The target was uS15, a protein of the small ribosomal subunit. The site was a mostly helical patch where exposed hydrophobic side chains lay among charged ones, and the binder was a nanobody.

Target sequence: MTVSKERKAELTAEFGATPQDTGNPRVQVAILTERIRELTEHMKSHQKDFHTRRGLLMLVGRRRRLLSYIKKNDILEYRELIAKLGIRDNIQ

Starting nanobody: QLQLVESGGGLVQAGGSLRLSCTASGSTALMGWFRQGPGKEREFVAVIDVKDGKTYYVDSVKGRFTISRDNAKNTLYLQMNSLKSEDTAVYYCAATVPGRPGKNYWGKGTRVTVSS

Folding the sequences together gives this model.
Amino acid sequence: MTVSKERKAELTAEFGATPQDTGNPRVQVAILTERIRELTEHMKSHQKDFHTRRGLLMLVGRRRRLLSYIKKNDILEYRELIAKLGIRDNIQ
Amino acid sequence: QLQLVESGGGLVQAGGSLRLSCTASGSTALMGWFRQGPGKEREFVAVIDVKDGKTYYVDSVKGRFTISRDNAKNTLYLQMNSLKSEDTAVYYCAATVPGRPGKNYWGKGTRVTVSS
Repeated sequence: MTVSKERKAELTAEFGATPQDTGNPRVQVAILTERIRELTEHMKSHQKDFHTRRGLLMLVGRRRRLLSYIKKNDILEYRELIAKLGIRDNIQ
Repeated sequence: QLQLVESGGGLVQAGGSLRLSCTASGSTALMGWFRQGPGKEREFVAVIDVKDGKTYYVDSVKGRFTISRDNAKNTLYLQMNSLKSEDTAVYYCAATVPGRPGKNYWGKGTRVTVSS
């Protein structure tokens, strides 16, 4: 499952400082969250698709590392971001 | 350098109300409140996104506390109702500045004491 170019543009505009702010860790977390949710839904009906399951785990790990980075450098942004995206607070 | 000045702290009876204020010296992207009780680590209370006005709270204050902002005065508020002894803390205003990722600005804090 991939996030479309149009959807990535929407997320960049919503979560970034500008519409071109594609490298922003906040934007990257938003995109990863959408991909993780799509792949999680796929796995409900494709439980033996081990290639996709491995990919989902890798995306979860990448999101956790980005969230840890954001929390370390900007605790206020971290709190707003996880609440906005509905992500559990389990970074340390 | 963004400066944040809190006011409105004081002594209040349990069940009472208090409104905290925080005036910012410049533009902000996120504004929020944290608190630190005696012998505890600083904890998140509430945040508002200045751009879209959306607010988020820690569960222990939902329904009792309201964060809001007066754009004209560049002032953040925390209306605290139904206060409990557990709300006793130094309350800190925090903010981010547009275009300055990874930097939080903090006020010096205002003390709230809730007596039974």

Numbering runs sequentially along each chain and follows no antibody scheme. All structures and outcomes here were computed predictions, with nothing measured at the bench.

At the start, the nanobody's Leu30, Phe34, Val47 and Trp106 gathered around the target's Ile75 and Leu76, while its Asn104 hydrogen-bonded to the same stretch. Its Phe44 rested against target Arg79, and its Tyr56 lay across target Glu80, Ala83 and Lys84. Each mutant carried one swap in the nanobody and was compared with the template, meaning the best design up to that point.

Swapping aspartate 49 to tryptophan gave a far poorer predicted binder. Asp49, at the start of CDR2, had sat close to the like charge of target Glu80. Tryptophan removed that charge, yet the mutant could not be placed confidently on the target, perhaps because the indole ring needed more room than this spot offered.

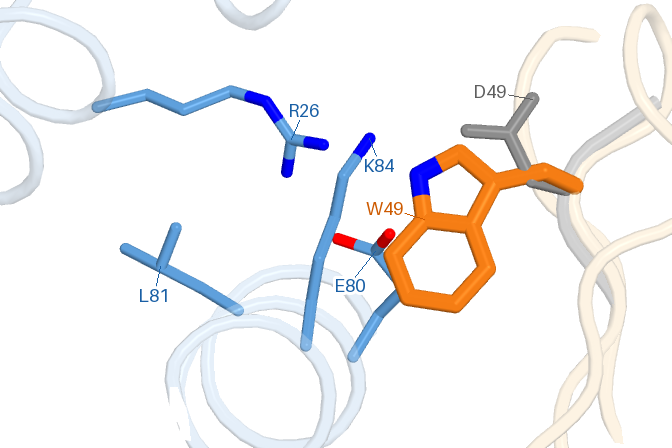
Aspartate 49 (gray) to tryptophan (orange), overlaid on the template's pose, with target Arg26, Glu80, Leu81 and Lys84 in blue. Throughout, dashed lines are the polar contacts of just the one model drawn; the text goes by what most predictions agree on, which may be fewer bonds.

The glycine 102 to aspartate mutant was also a far poorer predicted binder. Gly102, in CDR3, had only grazed target Asn73 and Asp74, and with aspartate there no reliable complex emerged. Repulsion from target Asp74 was a plausible cause.

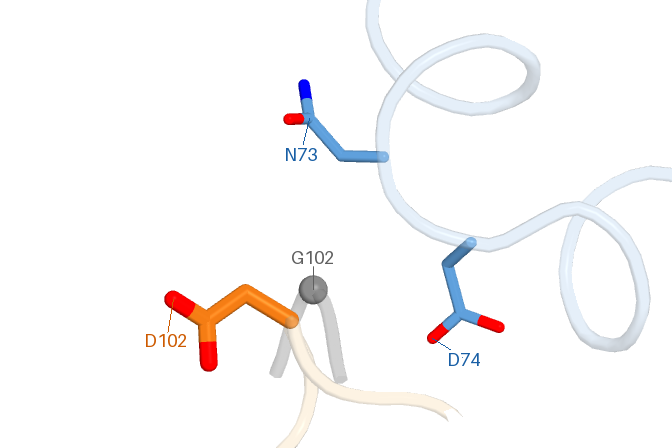
Glycine 102 to aspartate, overlaid beside target Asn73 and Asp74.

Changing asparagine 104 to arginine made a much poorer predicted binder. This CDR3 asparagine had packed against target Asp74 and hydrogen-bonded both to it and to the backbone of Ile75 and Leu76. Arginine might seem a natural partner for an aspartate, but the mutant's placement was uncertain. Backbone hydrogen bonds demand close geometry, which a long side chain probably could not reproduce.

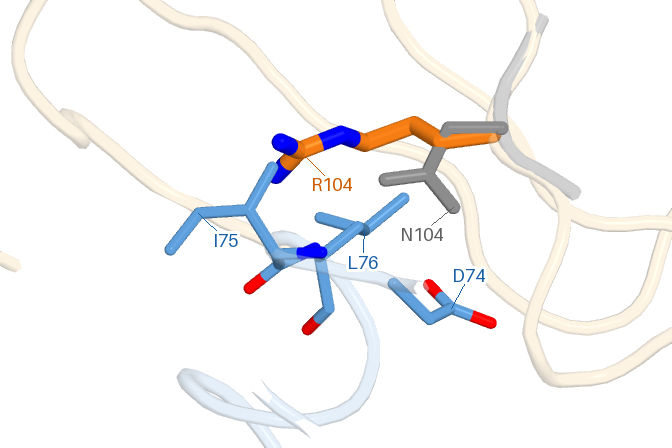
Asparagine 104 to arginine, superimposed near target Asp74, Ile75 and Leu76.

Asparagine 104 to tyrosine likewise produced a far poorer predicted binder. The hydrogen-bonded arrangement gave way to no dependable alternative. With both a charged and an aromatic replacement faring badly, the compact amide itself appeared to matter.

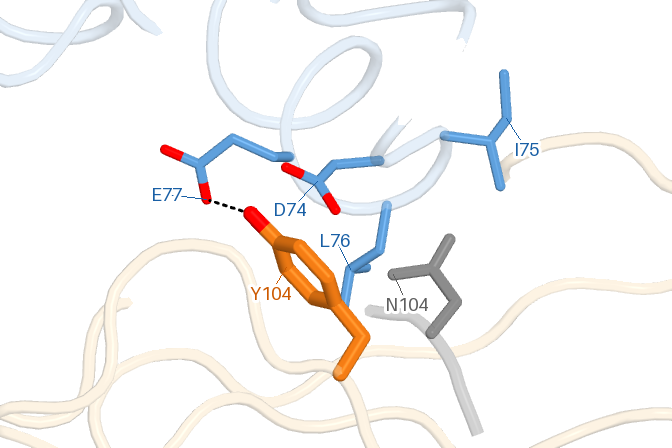
Asparagine 104 to tyrosine, with target Asp74, Ile75, Leu76 and Glu77.

With valine 47 changed to tyrosine, the nanobody became a far poorer predicted binder. This framework valine had nestled against target Leu76 and Glu80. The mutant had no convincing docked position, suggesting that a large ring overfilled the space.

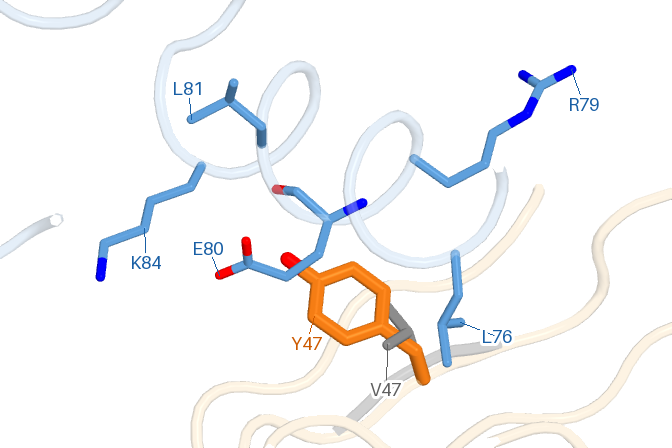
Valine 47 to tyrosine, overlaid among target Leu76, Arg79, Glu80, Leu81 and Lys84.

A much poorer predicted binder came from swapping glycine 102 to glutamate. Glycine's light touch on target Asn73 and Asp74 was replaced by an uncertain complex. Lengthening the acidic side chain offered no rescue, consistent with charge being the trouble.

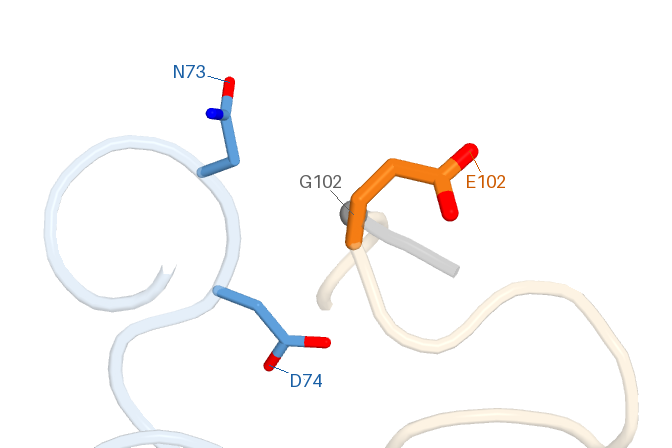
Glycine 102 to glutamate, superimposed next to target Asn73 and Asp74.

Threonine 96 to leucine yielded a far poorer predicted binder. Thr96, near the base of CDR3, had scarcely met target Asp74 and Leu76, yet the mutant could not be docked with confidence. The small, beta-branched threonine may have mattered more for shaping the loop than for touching the target.

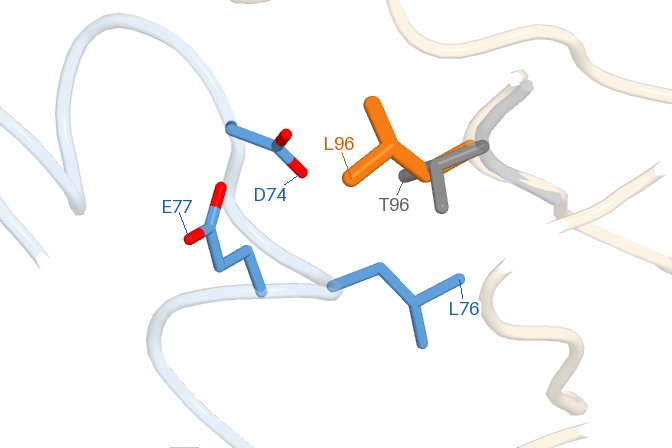
Threonine 96 to leucine, overlaid near target Asp74, Leu76 and Glu77.

The threonine 96 to proline mutant was a far poorer predicted binder too. Again only faint contacts with target Asp74 and Leu76 were at stake, and again no trustworthy complex formed. Proline restricts the backbone and lacks an amide hydrogen, either of which could have disturbed the loop's base.

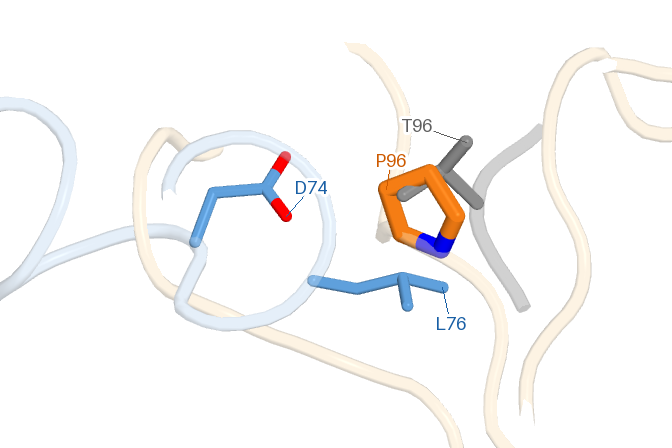
Threonine 96 to proline, overlaid beside target Asp74 and Leu76.

Swapping glycine 102 to asparagine left an about equally good predicted binder. Where glycine had brushed target Asn73 and Asp74, asparagine packed against Asn73. The swap was not kept, but it was informative: asparagine resembles aspartate in size, so its tolerance suggested that the acids had suffered for their charge.

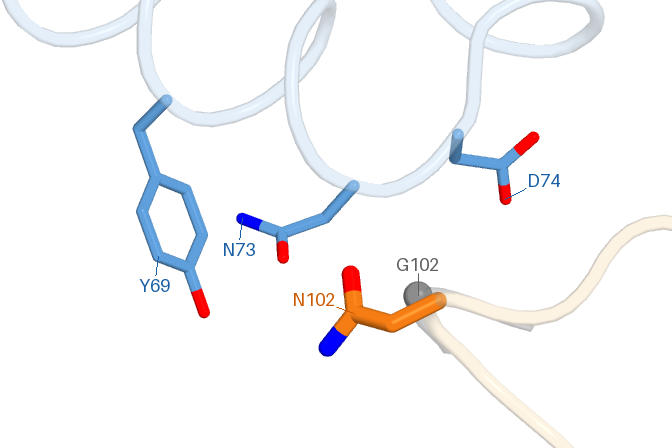
Glycine 102 to asparagine, with target Tyr69, Asn73 and Asp74.

Changing glycine 102 to leucine gave a better predicted binder. In place of glycine's marginal contacts, leucine packed against target Tyr69, Ile70 and Asn73, and its backbone hydrogen-bonded to target Asp74. A nonpolar side chain apparently reached hydrophobic surface that had gone unused, without bringing charge near the aspartate. This mutant became the template.

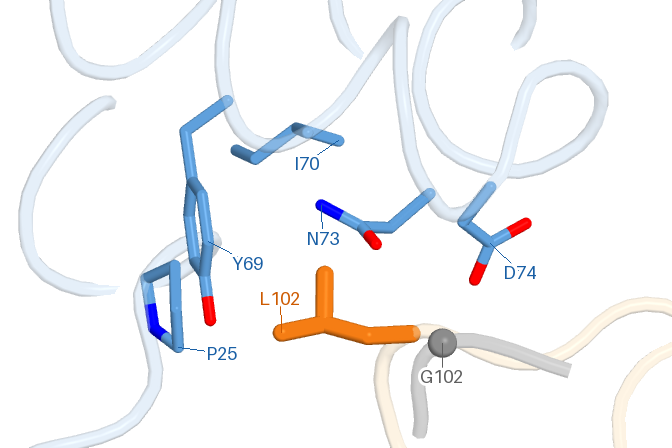
Glycine 102 to leucine, with target Pro25, Tyr69, Ile70, Asn73 and Asp74.

Alanine 95 to phenylalanine made a poorer predicted binder than the new template. At the foot of CDR3, both residues only skimmed target Leu76. The ring thus added bulk without more packing on the target, though the contacts did not explain the decline.

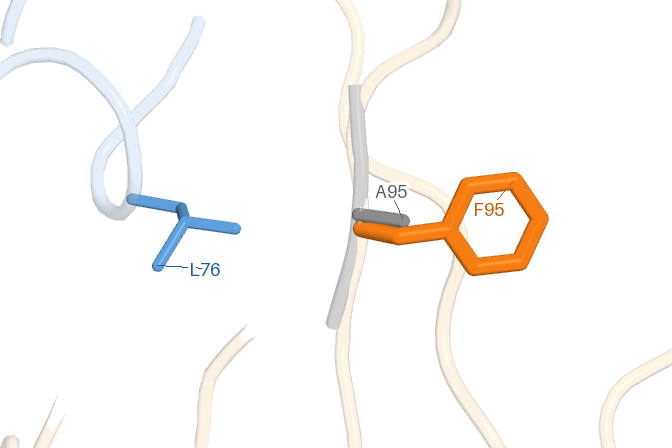
Alanine 95 to phenylalanine, with target Leu76.

The swap of lysine 51 to tyrosine resulted in a far poorer predicted binder. Lys51, in CDR2, had lain at the fringe of target Ala13, Glu14 and Gly16, and the mutant lacked a reliable placement. A flexible positive side chain may have suited the neighborhood of that glutamate better than a rigid ring.

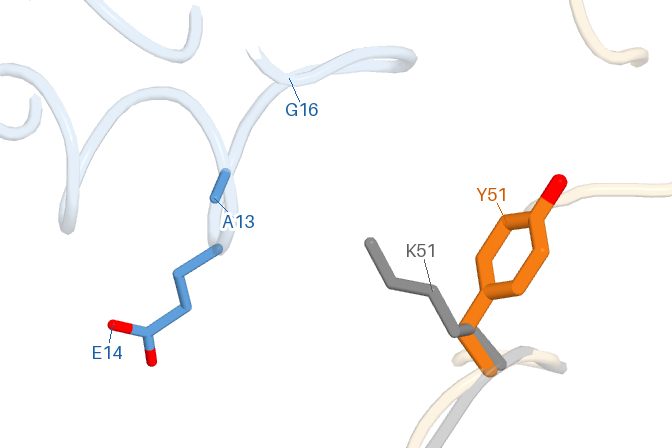
Lysine 51 to tyrosine, superimposed near target Ala13, Glu14 and Gly16.

Glycine 99 to serine gave a much poorer predicted binder. Gly99 had made only glancing contact with target Ala17, too little to explain why the complex became uncertain. Glycine can adopt backbone angles that other residues resist, and CDR3 may have needed that freedom.

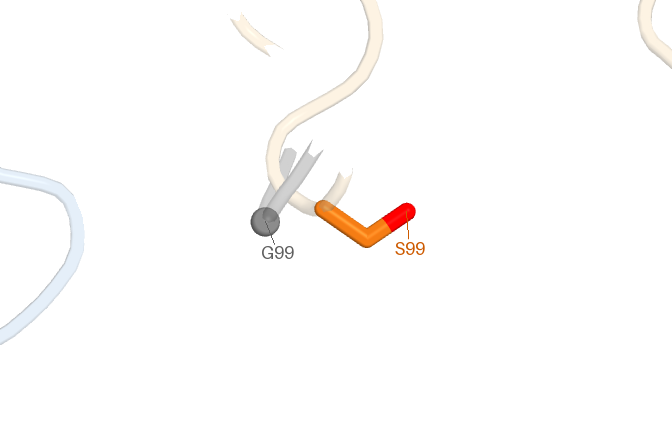
Glycine 99 to serine, overlaid on the template's pose, with no target residue near enough to draw.

The aspartate 49 to asparagine mutant was a better predicted binder. In the current template, Asp49 formed a salt bridge with target Arg26 but still sat near target Glu80. Asparagine gave up the salt bridge and hydrogen-bonded to that glutamate instead. Turning a repulsion into a hydrogen bond, without tryptophan's bulk, seemingly outweighed the loss. This mutant, carrying Asn49 and Leu102, became the template.

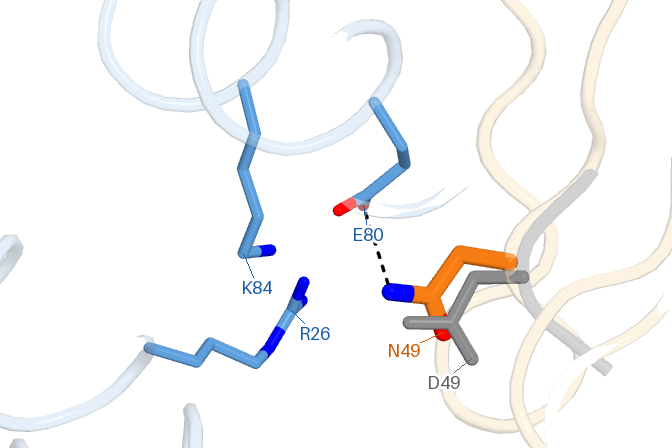
Aspartate 49 to asparagine, with target Arg26, Glu80 and Lys84.

Changing leucine 30 to proline produced a far poorer predicted binder. Leu30, in CDR1, had lain against target Leu76, Glu77 and Glu80, and proline no longer reached Glu80. Elsewhere, nanobody Leu102 lost its packing on target Pro25 and Ile70, and nanobody Asn104 lost its hydrogen bond to the target's Leu76 backbone. Nanobody Thr96 gained packing and a hydrogen bond with target Asp74, apparently too little to offset a shift across the interface.

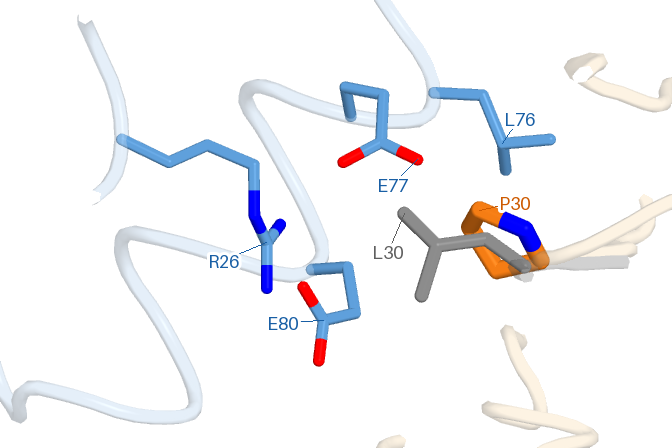
Leucine 30 to proline, with target Arg26, Leu76, Glu77 and Glu80.

Proline 101 to glutamine made neither a clearly better nor a clearly poorer predicted binder. This CDR3 proline had just brushed target Asn24 and Pro25, whereas glutamine packed against Asn24 and hydrogen-bonded to target Asp21. Meanwhile nanobody Leu102 lost its packing on target Pro25, so gain and loss may have cancelled. The template kept its proline.

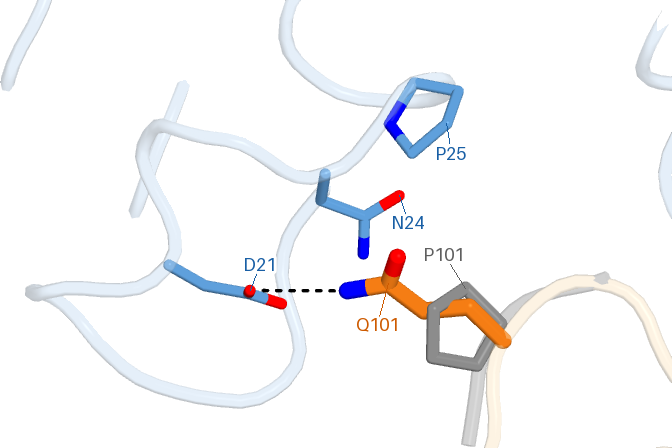
Proline 101 to glutamine, with target Asp21, Asn24 and Pro25.

Threonine 96 to proline, repeated on the updated template, again gave a far poorer predicted binder. Threonine's contacts with target Asp74 and Leu76 were still slight, and the mutant still could not be placed reliably. The swaps adopted in between had not made proline tolerable here.

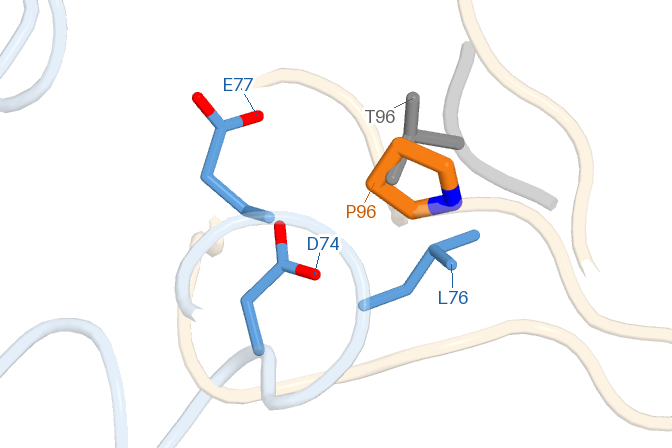
Threonine 96 to proline, superimposed near target Asp74, Leu76 and Glu77.

Swapping tyrosine 56 to lysine left a much poorer predicted binder. Tyr56, just past CDR2, had covered target Glu80, Ala83 and Lys84, and without it no dependable complex appeared. Lysine could in principle pair with the glutamate, but it lacked the ring's broad face and may have been repelled by target Lys84.

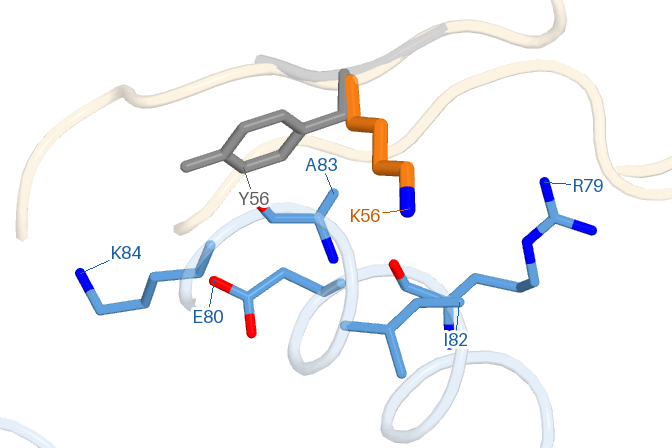
Tyrosine 56 to lysine, overlaid among target Arg79, Glu80, Ile82, Ala83 and Lys84.

The best design overall combined glycine 102 to leucine with aspartate 49 to asparagine. It was a far better predicted binder than the starting nanobody, and its interface was modelled with confidence.

Final nanobody: QLQLVESGGGLVQAGGSLRLSCTASGSTALMGWFRQGPGKEREFVAVINVKDGKTYYVDSVKGRFTISRDNAKNTLYLQMNSLKSEDTAVYYCAATVPGRPLKNYWGKGTRVTVSS

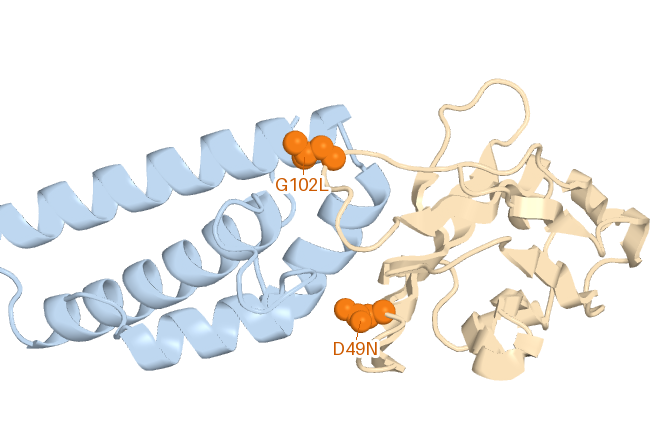
The whole final complex, with the target pale blue, the nanobody pale orange, and its Asn49 and Leu102 side chains as orange spheres.

The predictions favored a binder that surrounded target Ile75 and Leu76 with hydrophobic side chains, here Leu30, Phe34, Val47 and Trp106, and held the backbone of that stretch with the short amide of Asn104. Along the helix, the binder's aromatic Phe44 and Tyr56 supplied further packing, although Phe34, Phe44 and Trp106 were never varied. The gains came from a leucine at binder position 102, reaching target Pro25, Tyr69 and Ile70, and a small neutral amide at position 49, facing target Glu80. At the edge of the final interface, binder Lys51 hydrogen-bonded to the target's Ala13 backbone, and binder Asp52 formed a salt bridge with target Lys84.

The predictions disfavored acidic side chains beside target Asp74 or Glu80, large rings at binder positions 47, 49, 51, 95 and 104, and a positive residue in place of the binder's Tyr56 or Asn104. They also argued against proline at binder positions 30 and 96, and for keeping the binder's Thr96 and Gly99, which hardly touched the target but may have held CDR3 in shape.